The target is an HTH luxR-type domain-containing protein from Candidatus Roizmanbacteria.

Target sequence: MQVLSDKEVIIRIKNGEIDYFAHIVKRYTKRIYNYVFKKISNREDVEDIVQNSFVQLYKAVGRLDQDKQVLPYLYEIVRNEMKMFWRARKASIPLDEEIASEEKEEYPETDLIEKQLVRLPKEQRKALKLVSEGYSYKEIAKYLSRPINTVRTIIRRARLRLSKLKTHEKT

Starting minibinder sequence: MKRKYRFSKRAEKSIRKLGISSKEALALIKIMLRVRIEKSGSSVLKDLLKELNKKPNATLEEMEEILKG

The two are predicted to dock like this:
């Protein structure tokens, strides 16, 4: 028996079978946790953001277009939850000074990678971003409207170009 | 004593302050437990989830008693 698709799970939840949401949580928790942990180092804060993100997705389930992929929408929620987290920390710091908290949460490796990503061709940058967000090559192929073998080539070339850029930038 | 499970501070505040129904609160508690279980693998948390699943109509007081142990 094949694993239920996100679409099938959402349809069942909309029809009142709310415990099927466990499939979404099991499917995506590790991906979302890893994504948030790259940007926020405190483990309790990461867990709080991840939990709240799934709660928000659950509250939004009735409004979801079941024909669209759940994971991109979940990432939008995660980004909004991180933004709200940072705003709550800034409540004790003047808002108009700067966005130093975002810079302070950027580790040297993360900061270097982001600068290098901007220098990649747009399609390569988009493909690597989707990989970092946990999409499979098959999902990336659908999103980019490219054959899966082309996606593999795009990602391989993007990684090779990043490798060359890291060596050059480290002078 | 300590509860077997503690919510994130933000999720806990949302549950307590919004006056949500017992069914909605139960669904949120299960979601938060499932997230913690996926990271920790805790058998204690798995047992708590099983207890909550046995009582789909639990009141908030019943849910709190289960979570305390």
């Amino acid at each position: 028996m094949q694993v239920l698709s996100d679409k099938e799970v959402i349809i069942r939840i909309k029809n009142g079978e709310i415990d099927y949401f466990a499939h979404i949580v099991k499917r995506y928790t590790k991906r979302i946790y890893n994504y948030v942990f790259k940007k926020i180092s405190n483990r309790e804060d990461v867990e709080d953001i991840v939990q709240n993100s799934f709660v928000q997705l659950y509250k939004a389930v009735g409004r979801l277009d079941q024909d669209k992929q759940v994971l991109p929408y979940l990432y939008e929620i995660v980004r909004n939850e991180m933004k709200m987290f940072w705003r709550a920390r800034k409540a004790s710091i003047p808002l108009d000074e700067e966005i130093a908290s975002e810079e302070k949460e950027e580790y040297p490796e993360t900061d270097l990678i982001e600068k290098q990503l901007v220098r990649l061709p747009k399609e390569q940058r988009k493909a690597l971003k989707l990989v970092s967000e946990g999409y499979s090559y098959k999902e990336i192929a659908k999103y980019l409207s490219r054959p899966i073998n082309t996606v593999r080539t795009i990602i391989r070339r993007a990684r090779l170009r990043l490798s060359k850029l890291k060596t050059h930038e480290k002078t | 004593m300590k509860r077997k499970y503690r919510f994130s501070k933000r999720a806990e505040k949302s549950i307590r302050k919004l006056g949500i129904s017992s069914k909605e609160a139960l669904a949120l508690i299960k979601i938060m437990l499932r997230v913690r279980i996926e990271k920790s693998g805790s058998s204690v948390l798995k047992d708590l989830l099983k207890e909550l699943n046995k009582k789909p109509n639990a009141t908030l007081e019943e849910m709190e008693e289960i979570l305390k142990g």

Every structure here is modelled, and every verdict on binding comes from a computed assessment of the interface, not from a measurement.

The first variant, L28A, is expected to be a weaker binder than the starting design, which remains the reference. Leu28, in the binder's second helix, rests against the target's Val55 and Tyr58. With alanine there, no reliable bound arrangement emerges, probably because a lone methyl group cannot cover this hydrophobic patch.

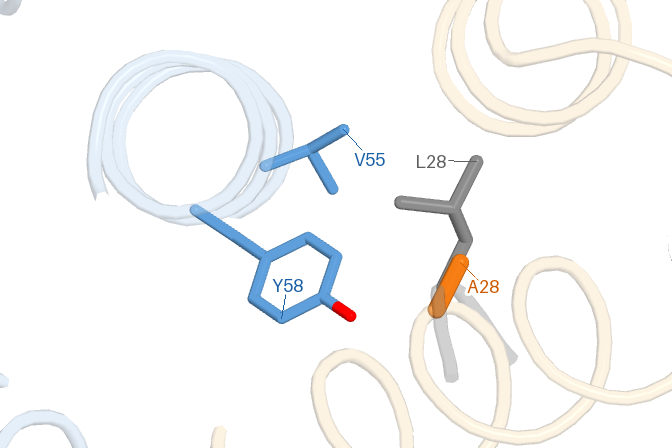
L28A beside the target's Val55 and Tyr58, with the old side chain in gray, the new one in orange and target residues in blue. Each close-up shows one of several predicted models, with close polar atoms joined by dashes; only those that persist from model to model count as bonds in the text.

With R36H, predicted binding is about the same, so the reference stands. Arg36, in the binder's second helix, forms a salt bridge with the target's Glu47. Histidine gives up that ion pair but still touches Glu47 and hydrogen-bonds to the target's Gln51. The binder shifts, gaining contacts around its residues 7 to 10 while its Lys30 and Ile31 lose some. These gains and losses may roughly cancel.

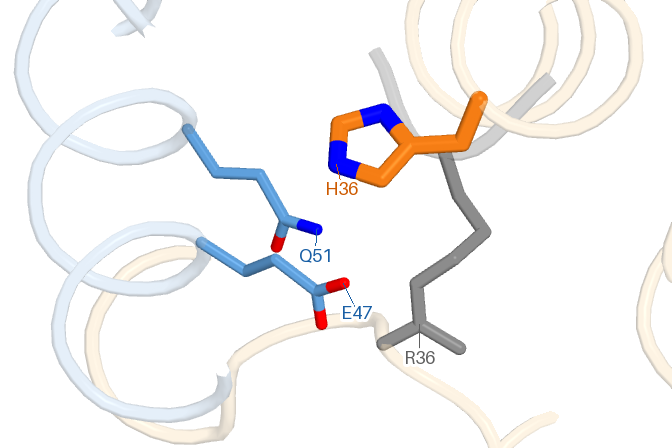
R36H with the target's Glu47 and Gln51.

K30E gives what is expected to be a weaker binder. Lys30, in the binder's second helix, pairs with the target's Asp19, and after the charge reversal the complex cannot be modelled with confidence. Because R36H loses the same salt bridge at no net cost, repulsion between two acids may matter more than the missing pair.

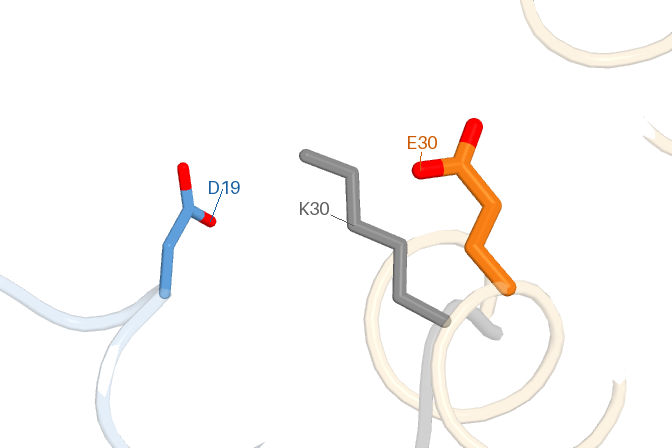
K30E with the target's Asp19.

K9R leaves predicted binding essentially unchanged and is not kept. Neither lysine nor arginine makes a lasting target contact from this spot in the binder's first helix. The binder's neighbouring Arg10 picks up a contact with the target's Asp48, to no evident benefit.

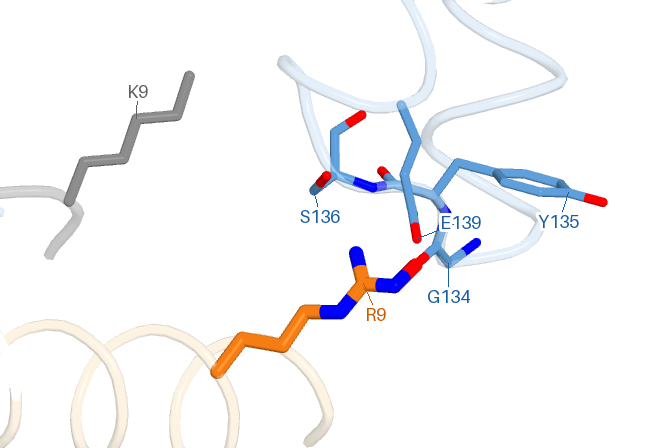
K9R, with the old binder laid onto the new pose and the target's Gly134, Tyr135, Ser136 and Glu139 drawn.

The L18Y variant is expected to be a stronger binder and becomes the reference. Leu18, in the binder's first helix, only grazes the target's Lys59. Tyrosine lies against both Gln56 and Lys59 and adds a backbone hydrogen bond with the latter; a broad ring plausibly suits the long carbon stems of these polar residues. The binder also shifts: its residues 6 to 8 engage the target's Gln51, while its Lys30 leaves the target's Asp19 and its Ile31 leaves the target's Phe54 and Tyr58. The gain may therefore reflect the new seating as well as the ring.

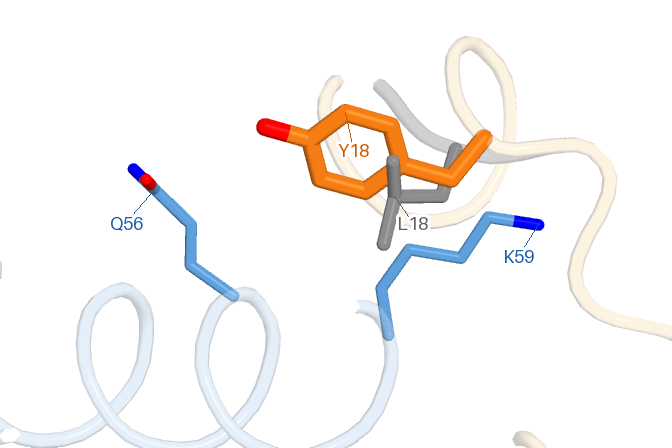
L18Y with the target's Gln56 and Lys59, the old binder laid onto the new pose.

Y18H, at the same position, is expected to make a weaker binder, so tyrosine stays. Histidine touches and hydrogen-bonds to the target's Lys59 but no longer reaches Gln56, and new Lys59 contacts from the binder's Ser14 and Ile20 do not compensate. Together with leucine, this suggests that the position rewards a side chain large enough to span both target residues.

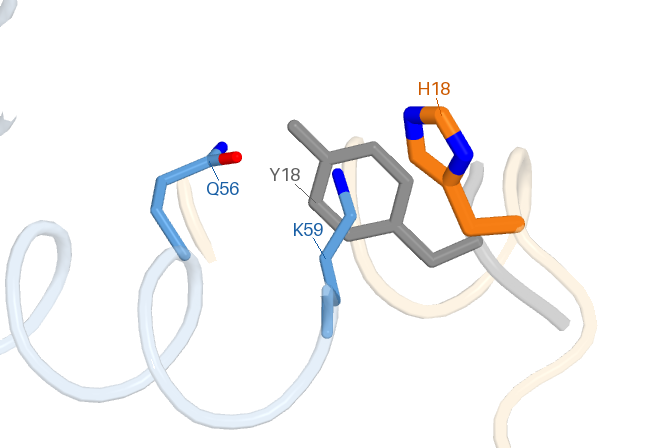
Y18H with the target's Gln56 and Lys59.

E12K yields a design expected to be a stronger binder, and it joins L18Y in the reference. Position 12, in the binder's first helix, has no persistent target contact with either residue, and the only change elsewhere is that the binder's Phe7 leaves the target's Gln51. The contacts do not explain the improvement, though a longer-range effect of charge is conceivable.

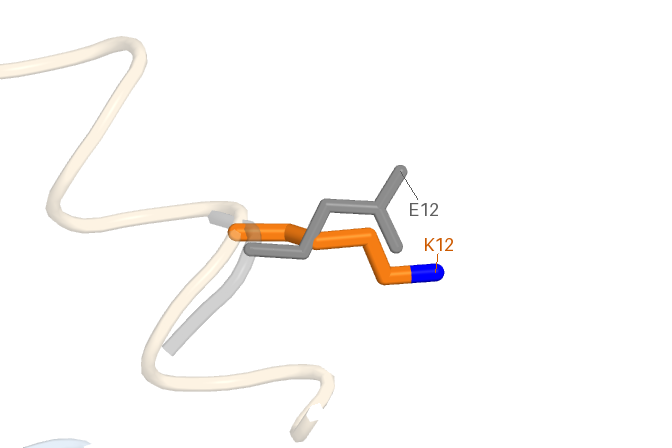
E12K, with no target residue close enough to be drawn.

With I20Y, the design is expected to be a much weaker binder. Ile20 sits in the loop between the binder's first two helices and leans on the target's Tyr58. The tyrosine variant has no dependable docked structure, perhaps because the ring is too bulky for the space that isoleucine fills.

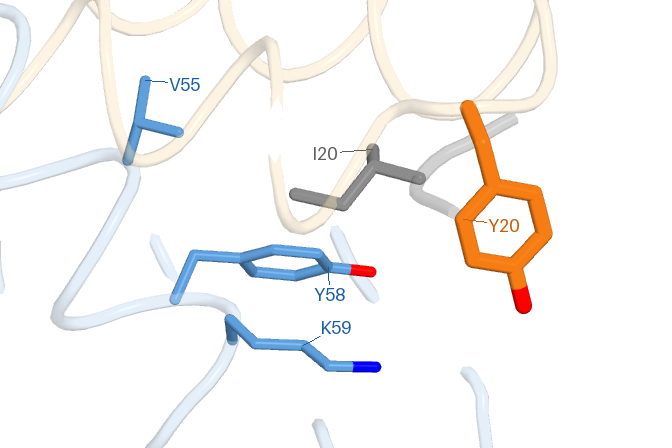
I20Y laid onto the earlier design's pose, with the target's Val55, Tyr58 and Lys59.

A11G is expected to give a far weaker binder. Ala11, in the binder's first helix, nestles against the target's Gln51 and Asn52, and with glycine the binder finds no convincing placement. Glycine removes the contacting methyl group and also tends to destabilize helices; either effect could be responsible.

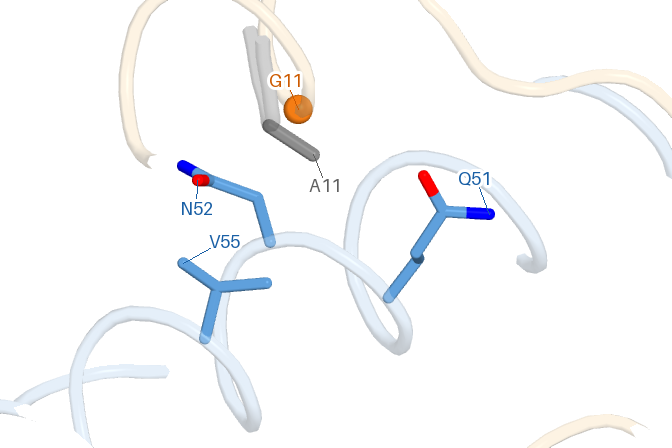
A11G laid onto the earlier design's pose, with the target's Gln51, Asn52 and Val55.

For A27M, the expectation is a stronger binder, and the reference now carries L18Y, E12K and A27M. Ala27, in the binder's second helix, touches only the target's Ile18. Methionine keeps that contact and extends to the target's Asp19 and Tyr58, while the binder's Glu24 loses touch with Ile18. The long, flexible, nonpolar side chain seems to fill room that alanine leaves empty.

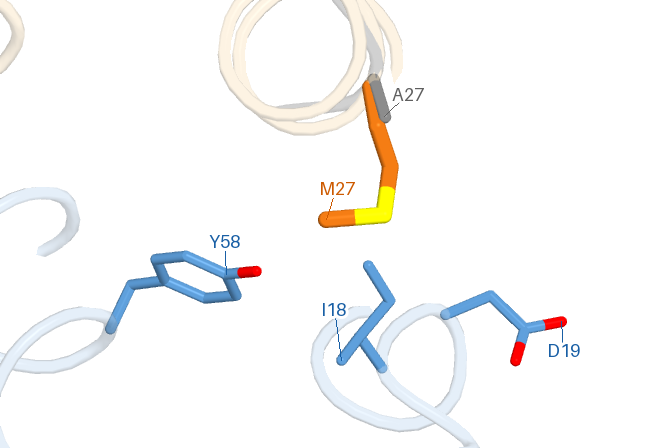
A27M with the target's Ile18, Asp19 and Tyr58, the old binder laid onto the new pose.

The Y5K variant is expected to be a much weaker binder than this new reference. Tyr5, in the binder's N-terminal loop, both lies against and hydrogen-bonds to the target's Gln51. With lysine, the modelled binding mode becomes uncertain. Lysine can donate hydrogen bonds too, so the flat, rigid ring may be what is missed.

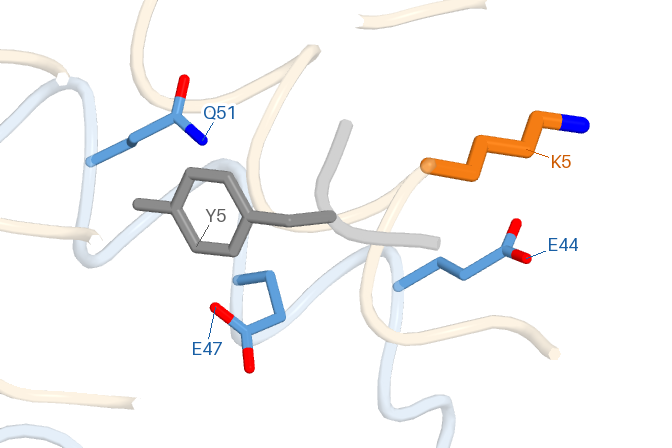
Y5K laid onto the earlier design's pose, with the target's Glu44, Glu47 and Gln51.

I20Y, now tried alongside Met27, is expected to be a far weaker binder here as well. This time the binder docks in a different way: instead of meeting the target's Tyr58 as Ile20 does, Tyr20 touches the target's Lys26 and hydrogen-bonds to its backbone. Both attempts suggest that tyrosine does not fit the original site, and that a new hydrogen bond is poor payment for displacing the interface.

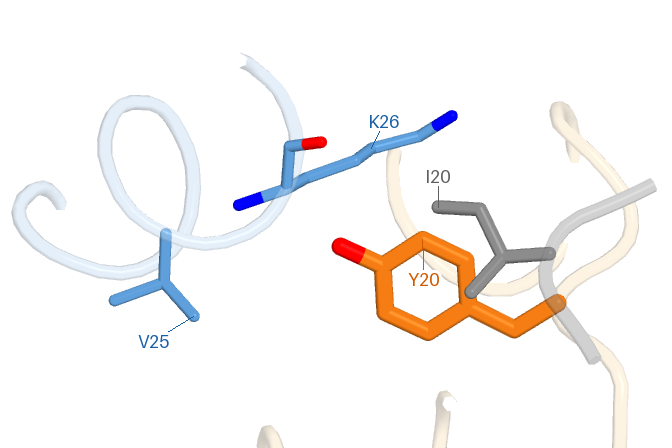
I20Y with the target's Val25 and Lys26, the old binder laid onto the new pose.

A11S produces what is expected to be a much weaker binder. In place of alanine's snug contact with the target's Gln51 and Asn52, there is no trustworthy complex. Serine may bury a hydroxyl without a partner and, like glycine, it favors helices less than alanine does. Both results point to a need for a small, nonpolar helix former.

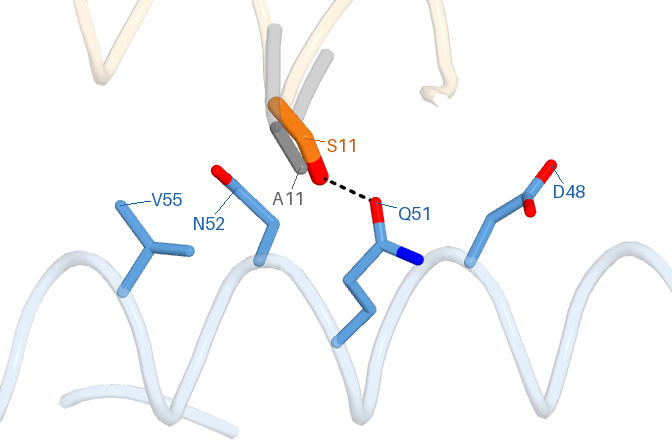
A11S with the target's Asp48, Gln51, Asn52 and Val55.

With R6I, a weaker binder is expected. Arg6, in the binder's N-terminal loop, makes a backbone hydrogen bond with the target's Gln51. Isoleucine preserves it and also touches the target's Glu44, while the binder's Ser8 and Arg10 gain hydrogen bonds to the target's Asp48. These contacts do not account for the decline, although removing a positive charge near an acidic surface might.

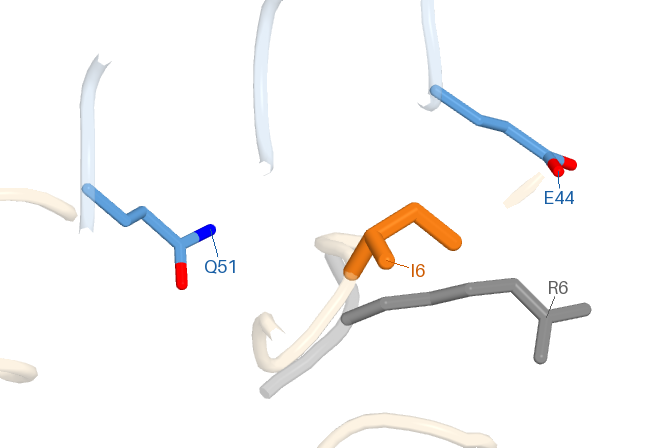
R6I with the target's Glu44 and Gln51.

M32N is expected to be a far weaker binder. Met32, in the binder's second helix, lies against the target's Gln51 and Phe54, and the asparagine variant cannot be placed on the target with any assurance. A short polar amide is probably a poor substitute for methionine's reach and its nonpolar contact with an aromatic ring.

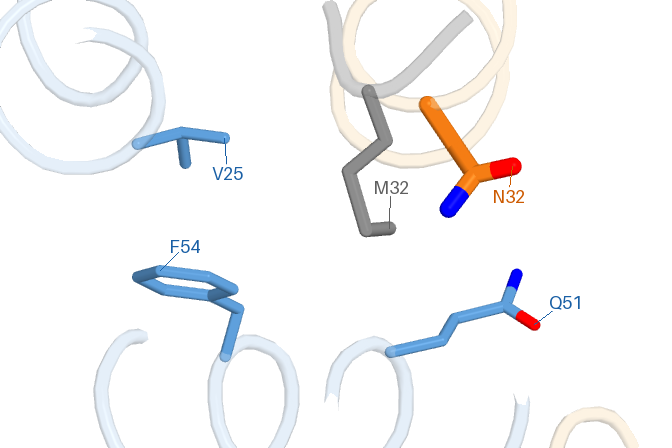
M32N with the target's Val25, Gln51 and Phe54.

E24D results in a design expected to be a weaker binder, and the reference is unchanged. Glu24, in the binder's second helix, touches and hydrogen-bonds to the target's Tyr58. Aspartate keeps both interactions but sits close to the like-charged Asp19 of the target. The binder shifts, and although its Tyr5 and Ser8 find new hydrogen bonds, Tyr5 loses the one to the target's Gln51, and the binder's Ala11 and Ser14 part from the target's Asn52. Repulsion and this rearrangement may both contribute.

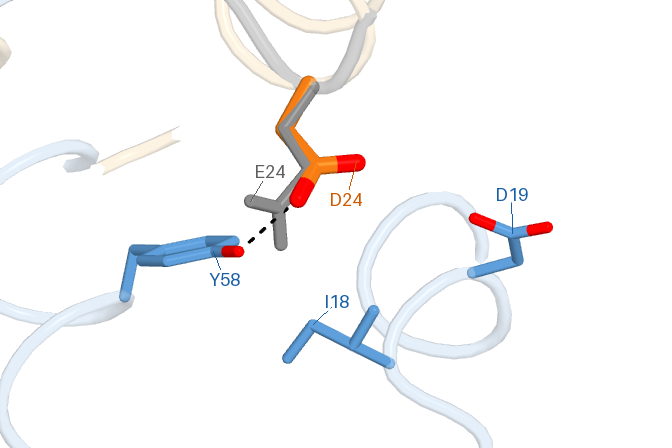
E24D with the target's Ile18, Asp19 and Tyr58, the old binder laid onto the new pose.

The best design overall combines E12K, L18Y and A27M. It has a confidently modelled interface and is expected to be a much stronger binder than the starting design.

Final sequence: MKRKYRFSKRAKKSIRKYGISSKEALMLIKIMLRVRIEKSGSSVLKDLLKELNKKPNATLEEMEEILKG

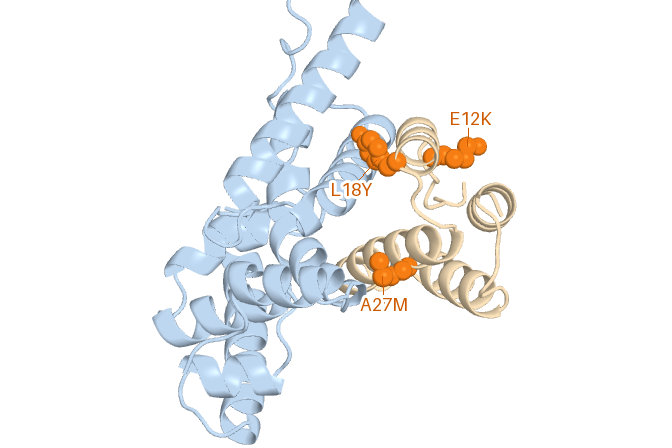
The whole final complex, with the target in pale blue, the binder in pale orange and the side chains that differ from the start as orange spheres.

For this target, the predictions favor well-fitted nonpolar side chains over the patch formed by its Ile18, Phe21, Phe54, Val55 and Tyr58: on the binder, isoleucine at 20, leucine at 28 and methionine at 27 and 32. Around the target's Gln51 and Asn52, they favor the binder's Tyr5 and Ala11, supported by backbone hydrogen bonds from its N-terminal loop. Tyrosine at binder position 18 is preferred for spanning the target's Gln56 and Lys59. The binder's Arg6 and Lys12 are also favored, for less clear reasons, while positions 9 and 36 tolerate the swaps tried.

The predictions argue against shrinking the binder's side chains at 18, 28 or 32, replacing its Tyr5 with lysine, putting glycine or serine at 11, or forcing tyrosine into 20. They also disfavor bringing an acid close to the target's Asp19: binder position 30 does better as lysine than glutamate, and position 24 as glutamate than aspartate.